Mutating a nanobody against a Hexamitidae translation initiation inhibitor

The target was a translation initiation inhibitor from Hexamitidae, or possibly one domain of it.

Target sequence: MPTPTFLVCPDVVKFENVGQIAVVNGMVYLGGSVGIDKSGTLHKTLEEQTRQTFDNIRKCLEYANSGLDCIVSLNIFLSTSLSDSEEARFNELYREVFCTPATRPCRCCVRAQLQEGLLVEVVNVVAAQK

Starting nanobody: QVQLVESGGGSVQAGGSLRLSCAASGKSLSDYAMGWFRQAPGKEREGVAALSWKAGRTYYADSVKGRFTVSLDNAKNTVYLQMNSLKPEDTALYYCAAEKISIYQGRWIYVPDYWGQGTQVTVSA

The two are predicted to dock like this:
């Protein structure tokens, strides 16, 4: 049984309770990603949080010799506080990040009660190493 | 409900000093920290310094450590940013923000809630 290697990307915020990046058998697993920047500031709006979340994911994947185009699957928690129009806006931003429809990751998206202020959390990102 | 008014901006030559002030009024900010942010034209807004009212904790961006000092006058409900050894790269519109403090996954995080209008700082070579 191979033992995973854990990495910490210096350009992405690190949380005490969360393994940020795990690599095993040529696959990359990320801890939950949220719209908090390296300084520890949670961005205010859905757009800001969404862009920061995927920027954090991209940086972690690139640090592990992967990339957004290598994602196999992910799960999305959207806050129960979002309106239908805000969810539609999130999906527009999502399609900009994954602009090639044929290779969009396997995805599950649900509503969840997130910690106050959090509007989106992307979890269980699994990607192939290059 | 919280109003923040910045003052103290201006023009200065490289190597000089400025002191920015941010006066807060309105509701109690017992769960807030005061933060300073800046934005140069064409660049993203970045956090510069922060001070928690309650915890007495400070944060400084790496680019300003050792040159900038944030401080607090509780009697005046005012937070200051002392900027020394100023560089042309410090030129920006400086904003004061009231930030909620929270803990997420074992780390202190900051949630900007109220913003001032900004005060311009220009540093000439």
């Amino acid at each position: 049984m191979p033992t995973p290697t854990f990495l910490v990307c210096p350009d992405v915020v690190k949380f005490e309770n969360v393994g940020q990046i795990a690599v095993v058998n040529g696959m990359v697993y990320l801890g939950g990603s949220v719209g908090i920047d390296k300084s520890g500031t949670l961005h205010k709006t859905l757009e800001e949080q969404t862009r920061q979340t995927f920027d954090n994911i991209r940086k972690c994947l690139e640090y592990a010799n992967s990339g957004l185009d290598c994602i196999v699957s992910l799960n999305i928690f959207l806050s129960t506080s979002l309106s239908d129009s805000e969810e539609a806006r999130f999906n527009e931003l999502y399609r900009e990040v994954f602009c090639t429809p044929a290779t969009r990751p396997c995805r599950c998206c649900v509503r969840a009660q997130l910690q106050e202020g959090l509007l989106v959390e992307v979890v269980n990102v699994v990607a192939a190493q290059k | 409900q919280v109003q923040l008014v910045e003052s103290g901006g201006g023009s200065v030559q490289a190597g000089g000093s400025l002191r920015l002030s941010c006066a807060a009024s309105g509701k109690s900010l017992s769960d807030y920290a005061m933060g300073w942010f800046r934005q140069a034209p064409g660049k993203e807004r970045e956090g510069v310094a922060a001070l928690s009212w309650k915890a007495g904790r400070t944060y400084y961006a790496d680019s300003v450590k050792g040159r900038f000092t944030v401080s607090l006058d509780n009697a005046k409900n005012t937070v200051y940013l002392q900027m020394n050894s100023l560089k042309p790269e410090d030129t920006a519109l400086y904003y004061c923000a009231a930030e909620k403090i929270s803990i997420y996954q074992g780390r202190w995080i900051y949630v900007p809630d109220y913003w001032g209008q900004g005060t311009q700082v220009t540093v000439s070579a």

Every structure and outcome here reflects a computed picture of the interface, and none was measured at the bench.

The first variant made Y104A+D113Y in the nanobody's CDR3 loop. Y104 lay against target F15, V34, I36, Q115 and L118 and hydrogen-bonded to E121, while binder D113 had no steady partner. Predicted binding was weaker. No reliable pose emerged, plausibly because alanine could not cover that largely hydrophobic patch. The starting design remained the template.

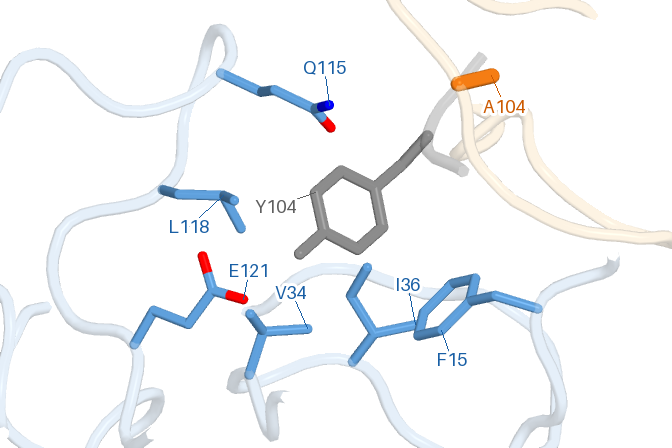
Y104A beside target F15, V34, I36 and E121, with the old side chain gray, the new one orange and target residues blue. The close-ups each come from a single predicted structure, whose polar contacts are dashed; the text goes by what most predictions agree on, which may be fewer bonds.

Next came S102F+I103T. S102 grazed target Q115, to which I103 made a backbone hydrogen bond. The pair was predicted to be beneficial and became the template. F102 now rested on target L42, a nonpolar contact that may explain the gain, and T103 kept the backbone bond.

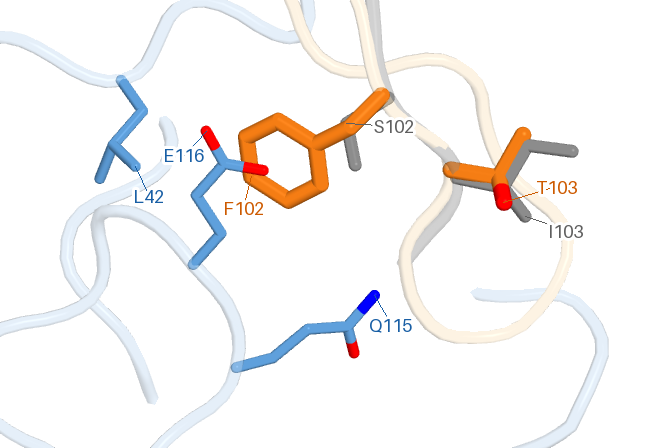
S102F+I103T with target L42, Q115 and E116.

In I109V+Y110Q, the isoleucine had touched target I36, and the tyrosine had paired backbone to backbone with target G40 and L42. The variant ranked about level with the template and was not kept. Those contacts survived, and Q110 added packing on target G40 and T41 and a bond to the S39 backbone. Extra contacts did not guarantee a better prediction.

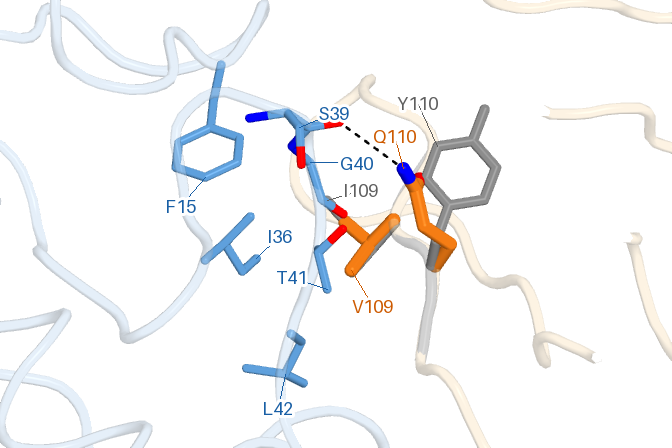
I109V+Y110Q with target I36, S39, G40, T41 and L42.

Y104E+R107Y+I109E+V111I changed much of CDR3. Besides the contacts of Y104 and I109, R107 touched target V13, F15 and the K38 backbone, and V111 touched target L42 and K44. Predicted binding was far weaker. The binder could not be placed confidently, perhaps because two carboxylates now faced nonpolar surface.

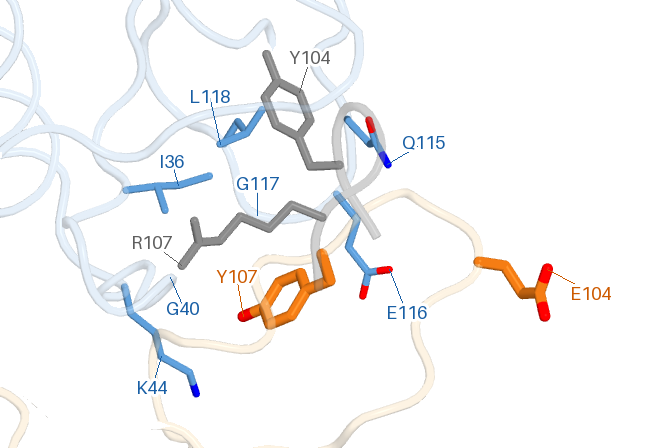
Y104E and R107Y, overlaid on the template's pose, with target I36, G40, Q115 and L118.

I109V+P112W altered the residues resting on target I36 and T41, respectively. It ranked lower, with no dependable pose. Since V109 had been tolerated earlier, suspicion fell on the exchange of a small, rigid proline for bulky tryptophan.

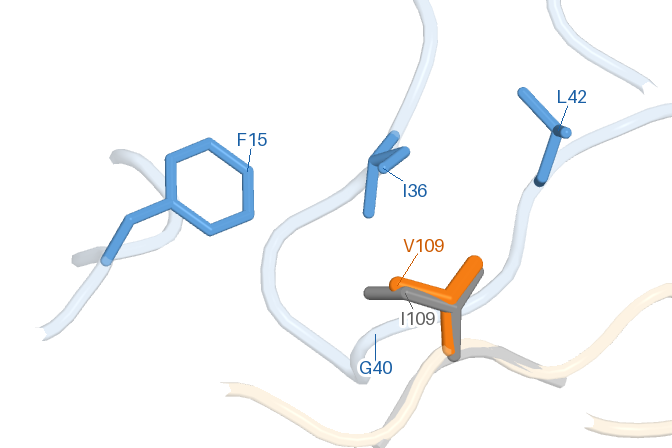
I109V with target F15, I36, G40 and L42.

E99D+G106L involved only light contacts, E99 with target T41 and G106 with target E16 and N17. It was predicted to be strongly deleterious, and its pose was uncertain. Such faint contacts did not explain the loss, though glycine may have allowed a turn that leucine could not adopt.

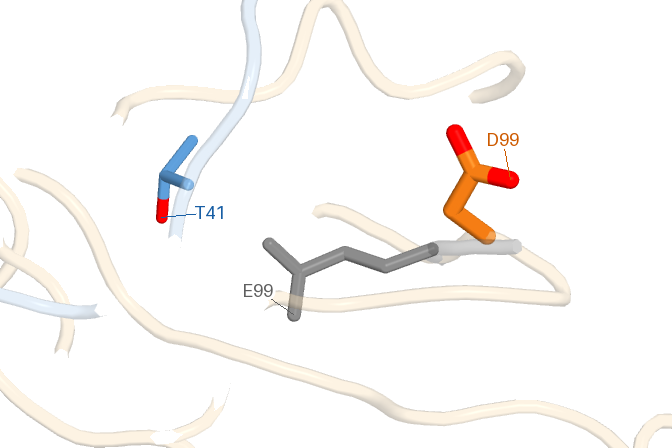
E99D, overlaid on the template's pose, near target T41.

Y110L+P112I replaced the tyrosine whose backbone paired with target G40 and L42 and the proline on target T41. It was expected to reduce affinity. No clear pose was found. Leucine can make the same backbone bonds, so losing proline's constraint was one possible cause.

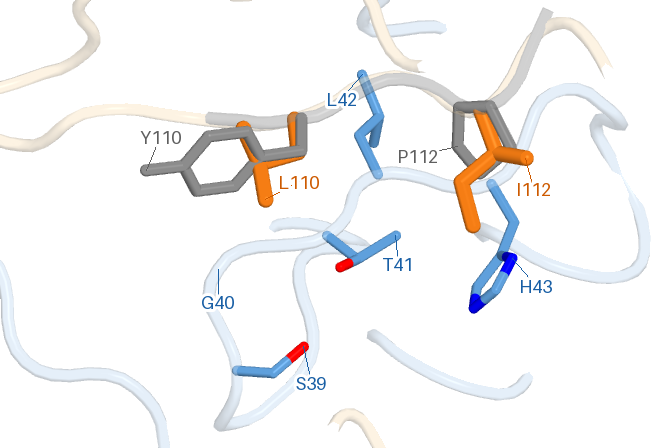
Y110L+P112I along target S39 to H43.

F102V+Y110S removed the ring on target L42 and the ring at the backbone-pairing position. This variant ranked below the template and lacked a trustworthy pose. Reduced packing might have contributed, but neither mutation was isolated.

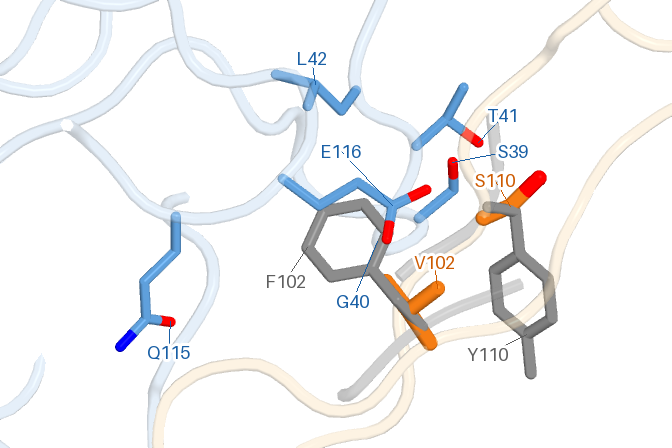
F102V+Y110S with target G40, T41, L42 and Q115.

Y110L+P112E returned to the two residues lying along target G40, T41 and L42. Predicted binding fell sharply, leaving the pose unresolved. Only position 112 distinguished this from Y110L+P112I, so glutamate appeared less suitable than isoleucine, possibly because a charge is costly to bury.

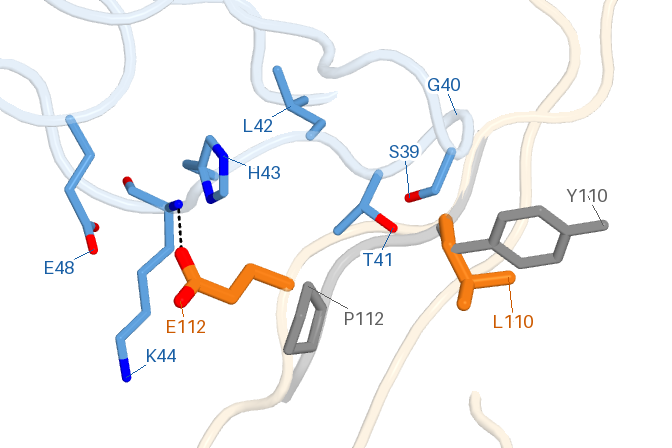
Y110L+P112E with target T41, L42, K44 and E48.

E99G+Y104V changed the glutamate brushing target T41 and the tyrosine on the hydrophobic patch. It ranked far lower. The complex was poorly defined, and a likely reason was that valine, although nonpolar, lacks tyrosine's reach and its hydroxyl for target E121.

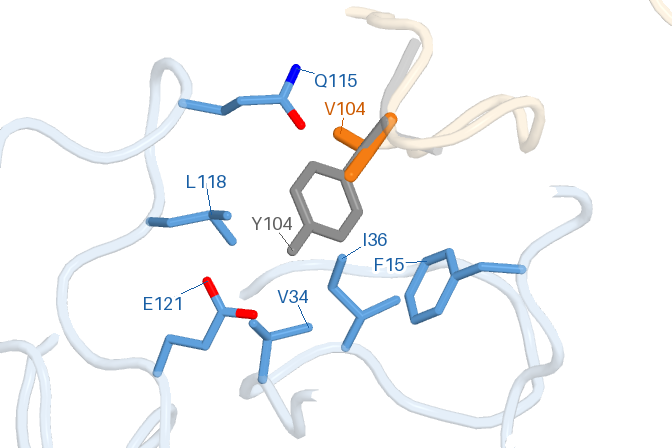
Y104V with target F15, V34, I36, L118 and E121.

F102Q+Y110G again removed the rings from the two residues that met target L42, one by packing and one through its backbone. It was predicted to be neutral, and the template stood. G110 kept the backbone pairing, Q102 bonded to the target's E116 backbone, and binder E99 bonded to target T41. These gains may have offset the loss of R107's bond to target K38, and of V111's packing and a D113 salt bridge at target K44. Neither ring was indispensable, and the contacts left unclear why F102V+Y110S had fared worse.

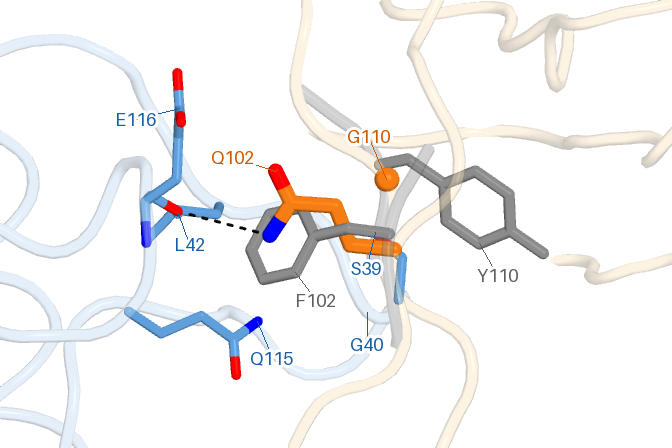
F102Q+Y110G with target G40, L42, Q115 and E116.

M34L+E99V+Y110Q+V111T combined a CDR1 position lacking steady contact with CDR3 positions that grazed target T41, paired with G40 and L42, and leaned on L42 and K44, respectively. The set was expected to enhance affinity and was carried forward. Q110 kept the pairing and both touched and hydrogen-bonded to target T41, while I109 gained target G40. T111 only skimmed its partners, and L34 and V99 had none. Because Y110Q had earlier been part of a neutral variant, it could not take the credit alone.

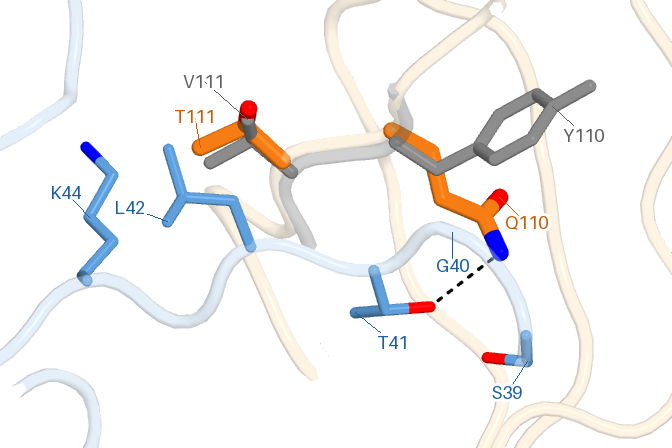
Y110Q and V111T with target G40, T41, L42 and K44.

A33G+S52D mutated CDR1 and CDR2 residues with no steady target contact. It ranked higher and became the template. Neither new residue engaged the target, but T111 gained a bond to the target's L42 backbone and packing on K44. Meanwhile R107 lost target V13 and Q110 lost target T41. The benefit was presumably indirect, perhaps through a shift in CDR3.

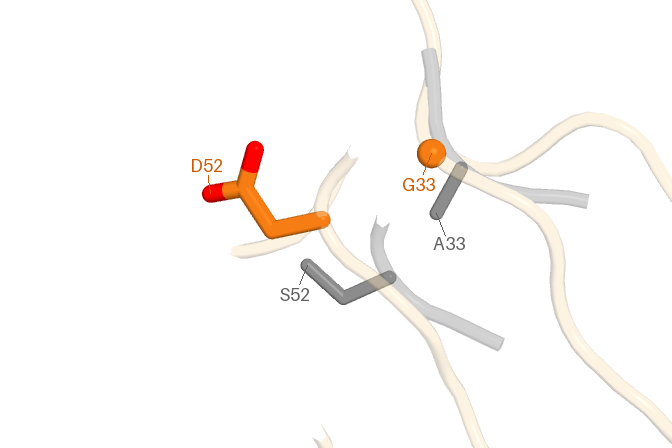
A33G+S52D, with no target residue near enough to draw.

In Q105K+P112L, the glutamine had covered target F15, N17 and V18, paired with the backbone of E16 and N17, and made a further bond to N17. The proline had sat on target T41. Predicted binding was much weaker, with no settled pose. Lysine may have upset the hydrogen bonding, although every earlier variant lacking P112 had also suffered.

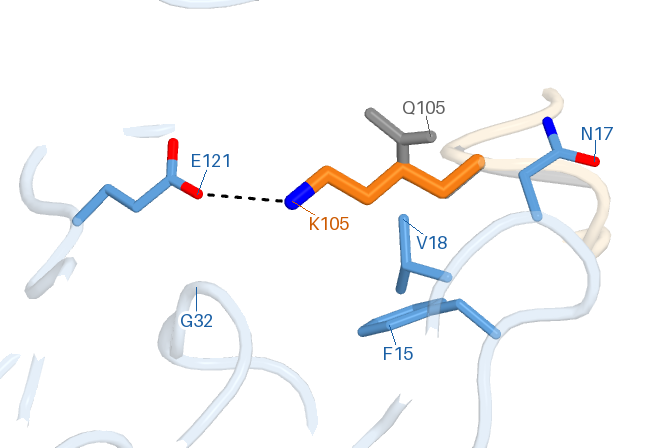
Q105K with target F15, N17, V18 and E121.

I109V+D113S shortened the residue on target I36 and G40 and replaced the aspartate salt-bridged to target K44. The pair was predicted to be beneficial and was adopted as the template. V109 kept target I36, S113 hydrogen-bonded to target K44, and T111 gained packing on target L42. The smaller side chains may have let this stretch settle more closely.

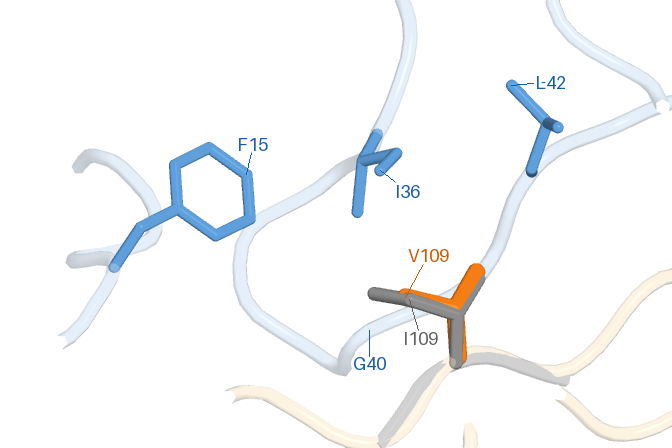
I109V beside target F15, I36, G40 and L42.

T103G+Y104R altered the residue whose backbone bonded to target Q115 and the tyrosine on the hydrophobic patch. It was expected to reduce affinity greatly. No convincing pose remained. Arginine's charge probably suited the patch poorly despite the nearby target E121, and glycine may have loosened the loop.

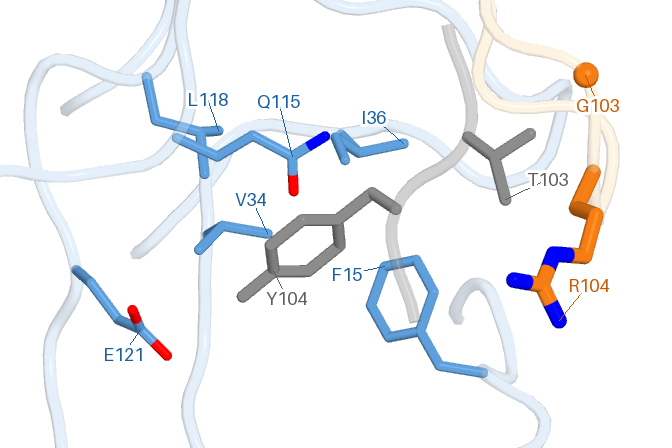
T103G+Y104R, overlaid on the template's pose, with target F15, I36, Q115 and E121.

F102V+Y104E replaced the ring on target L42 and the ring bonded to target E121. It ranked far below the template and could not be positioned reliably. Glutamate would have brought negative charge among nonpolar residues and next to another carboxylate, a likely penalty.

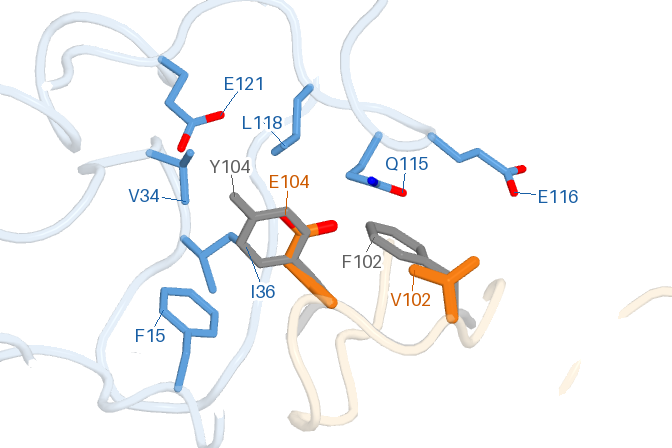
F102V+Y104E with target F15, I36, L118 and E121.

In R107Y+S113V, the arginine had touched target F15 and bonded to the S39 backbone, and the serine had bonded to target K44. The mutations were predicted to be strongly deleterious. Yet Y107 lay on target V13, F15 and G40 and bonded to the K38 backbone, while V113 scarcely reached target K44. Losing the serine's bond or the arginine's charge may have mattered, but the contacts did not explain so large a drop.

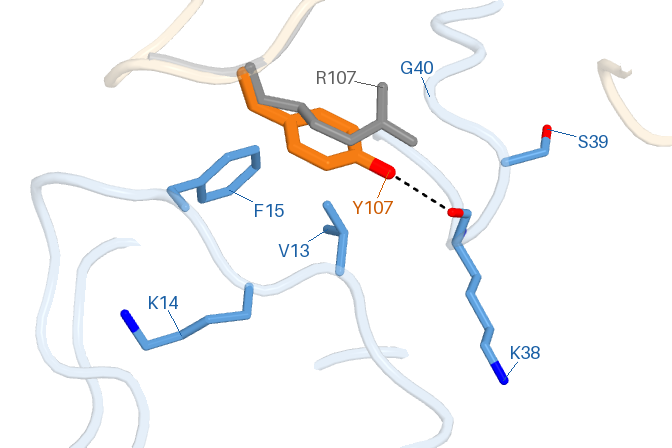
R107Y with target V13, F15, K38, S39 and G40.

The best design carried A33G+M34L+S52D+E99V+S102F+I103T+I109V+Y110Q+V111T+D113S. It ranked far above the start, and its interface was predicted with confidence.

Final nanobody: QVQLVESGGGSVQAGGSLRLSCAASGKSLSDYGLGWFRQAPGKEREGVAALDWKAGRTYYADSVKGRFTVSLDNAKNTVYLQMNSLKPEDTALYYCAAVKIFTYQGRWVQTPSYWGQGTQVTVSA

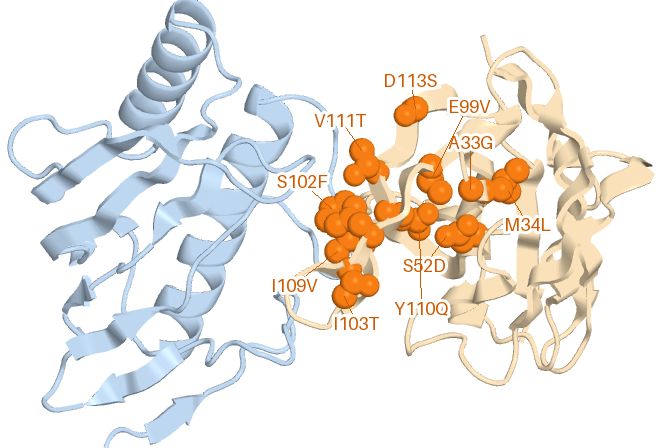
The final complex, with the target pale blue, the binder pale orange and side chains differing from the start as orange spheres.

The predictions favored an interface carried by CDR3, with framework F37 and G47 adding contacts to target T41 and S39. At its center was binder Y104, with a ring for the patch around target F15, V34, I36 and L118 and a hydroxyl for E121. Nearby, the favored designs kept glutamine at 105 along target F15 to V18, glycine at 106 and arginine at 107. Phenylalanine at 102 suited target L42 but was replaceable.

Along target I36 to K44, the predictions favored valine or isoleucine at binder position 109, backbone pairing at 110, where the side chain could vary, proline at 112, and small hydroxyl-bearing residues at 111 and 113. They disfavored every variant with a small or charged residue at 104, a replacement for P112, or tyrosine at 107. Since mutations always came in groups, these preferences remained inferences about individual positions.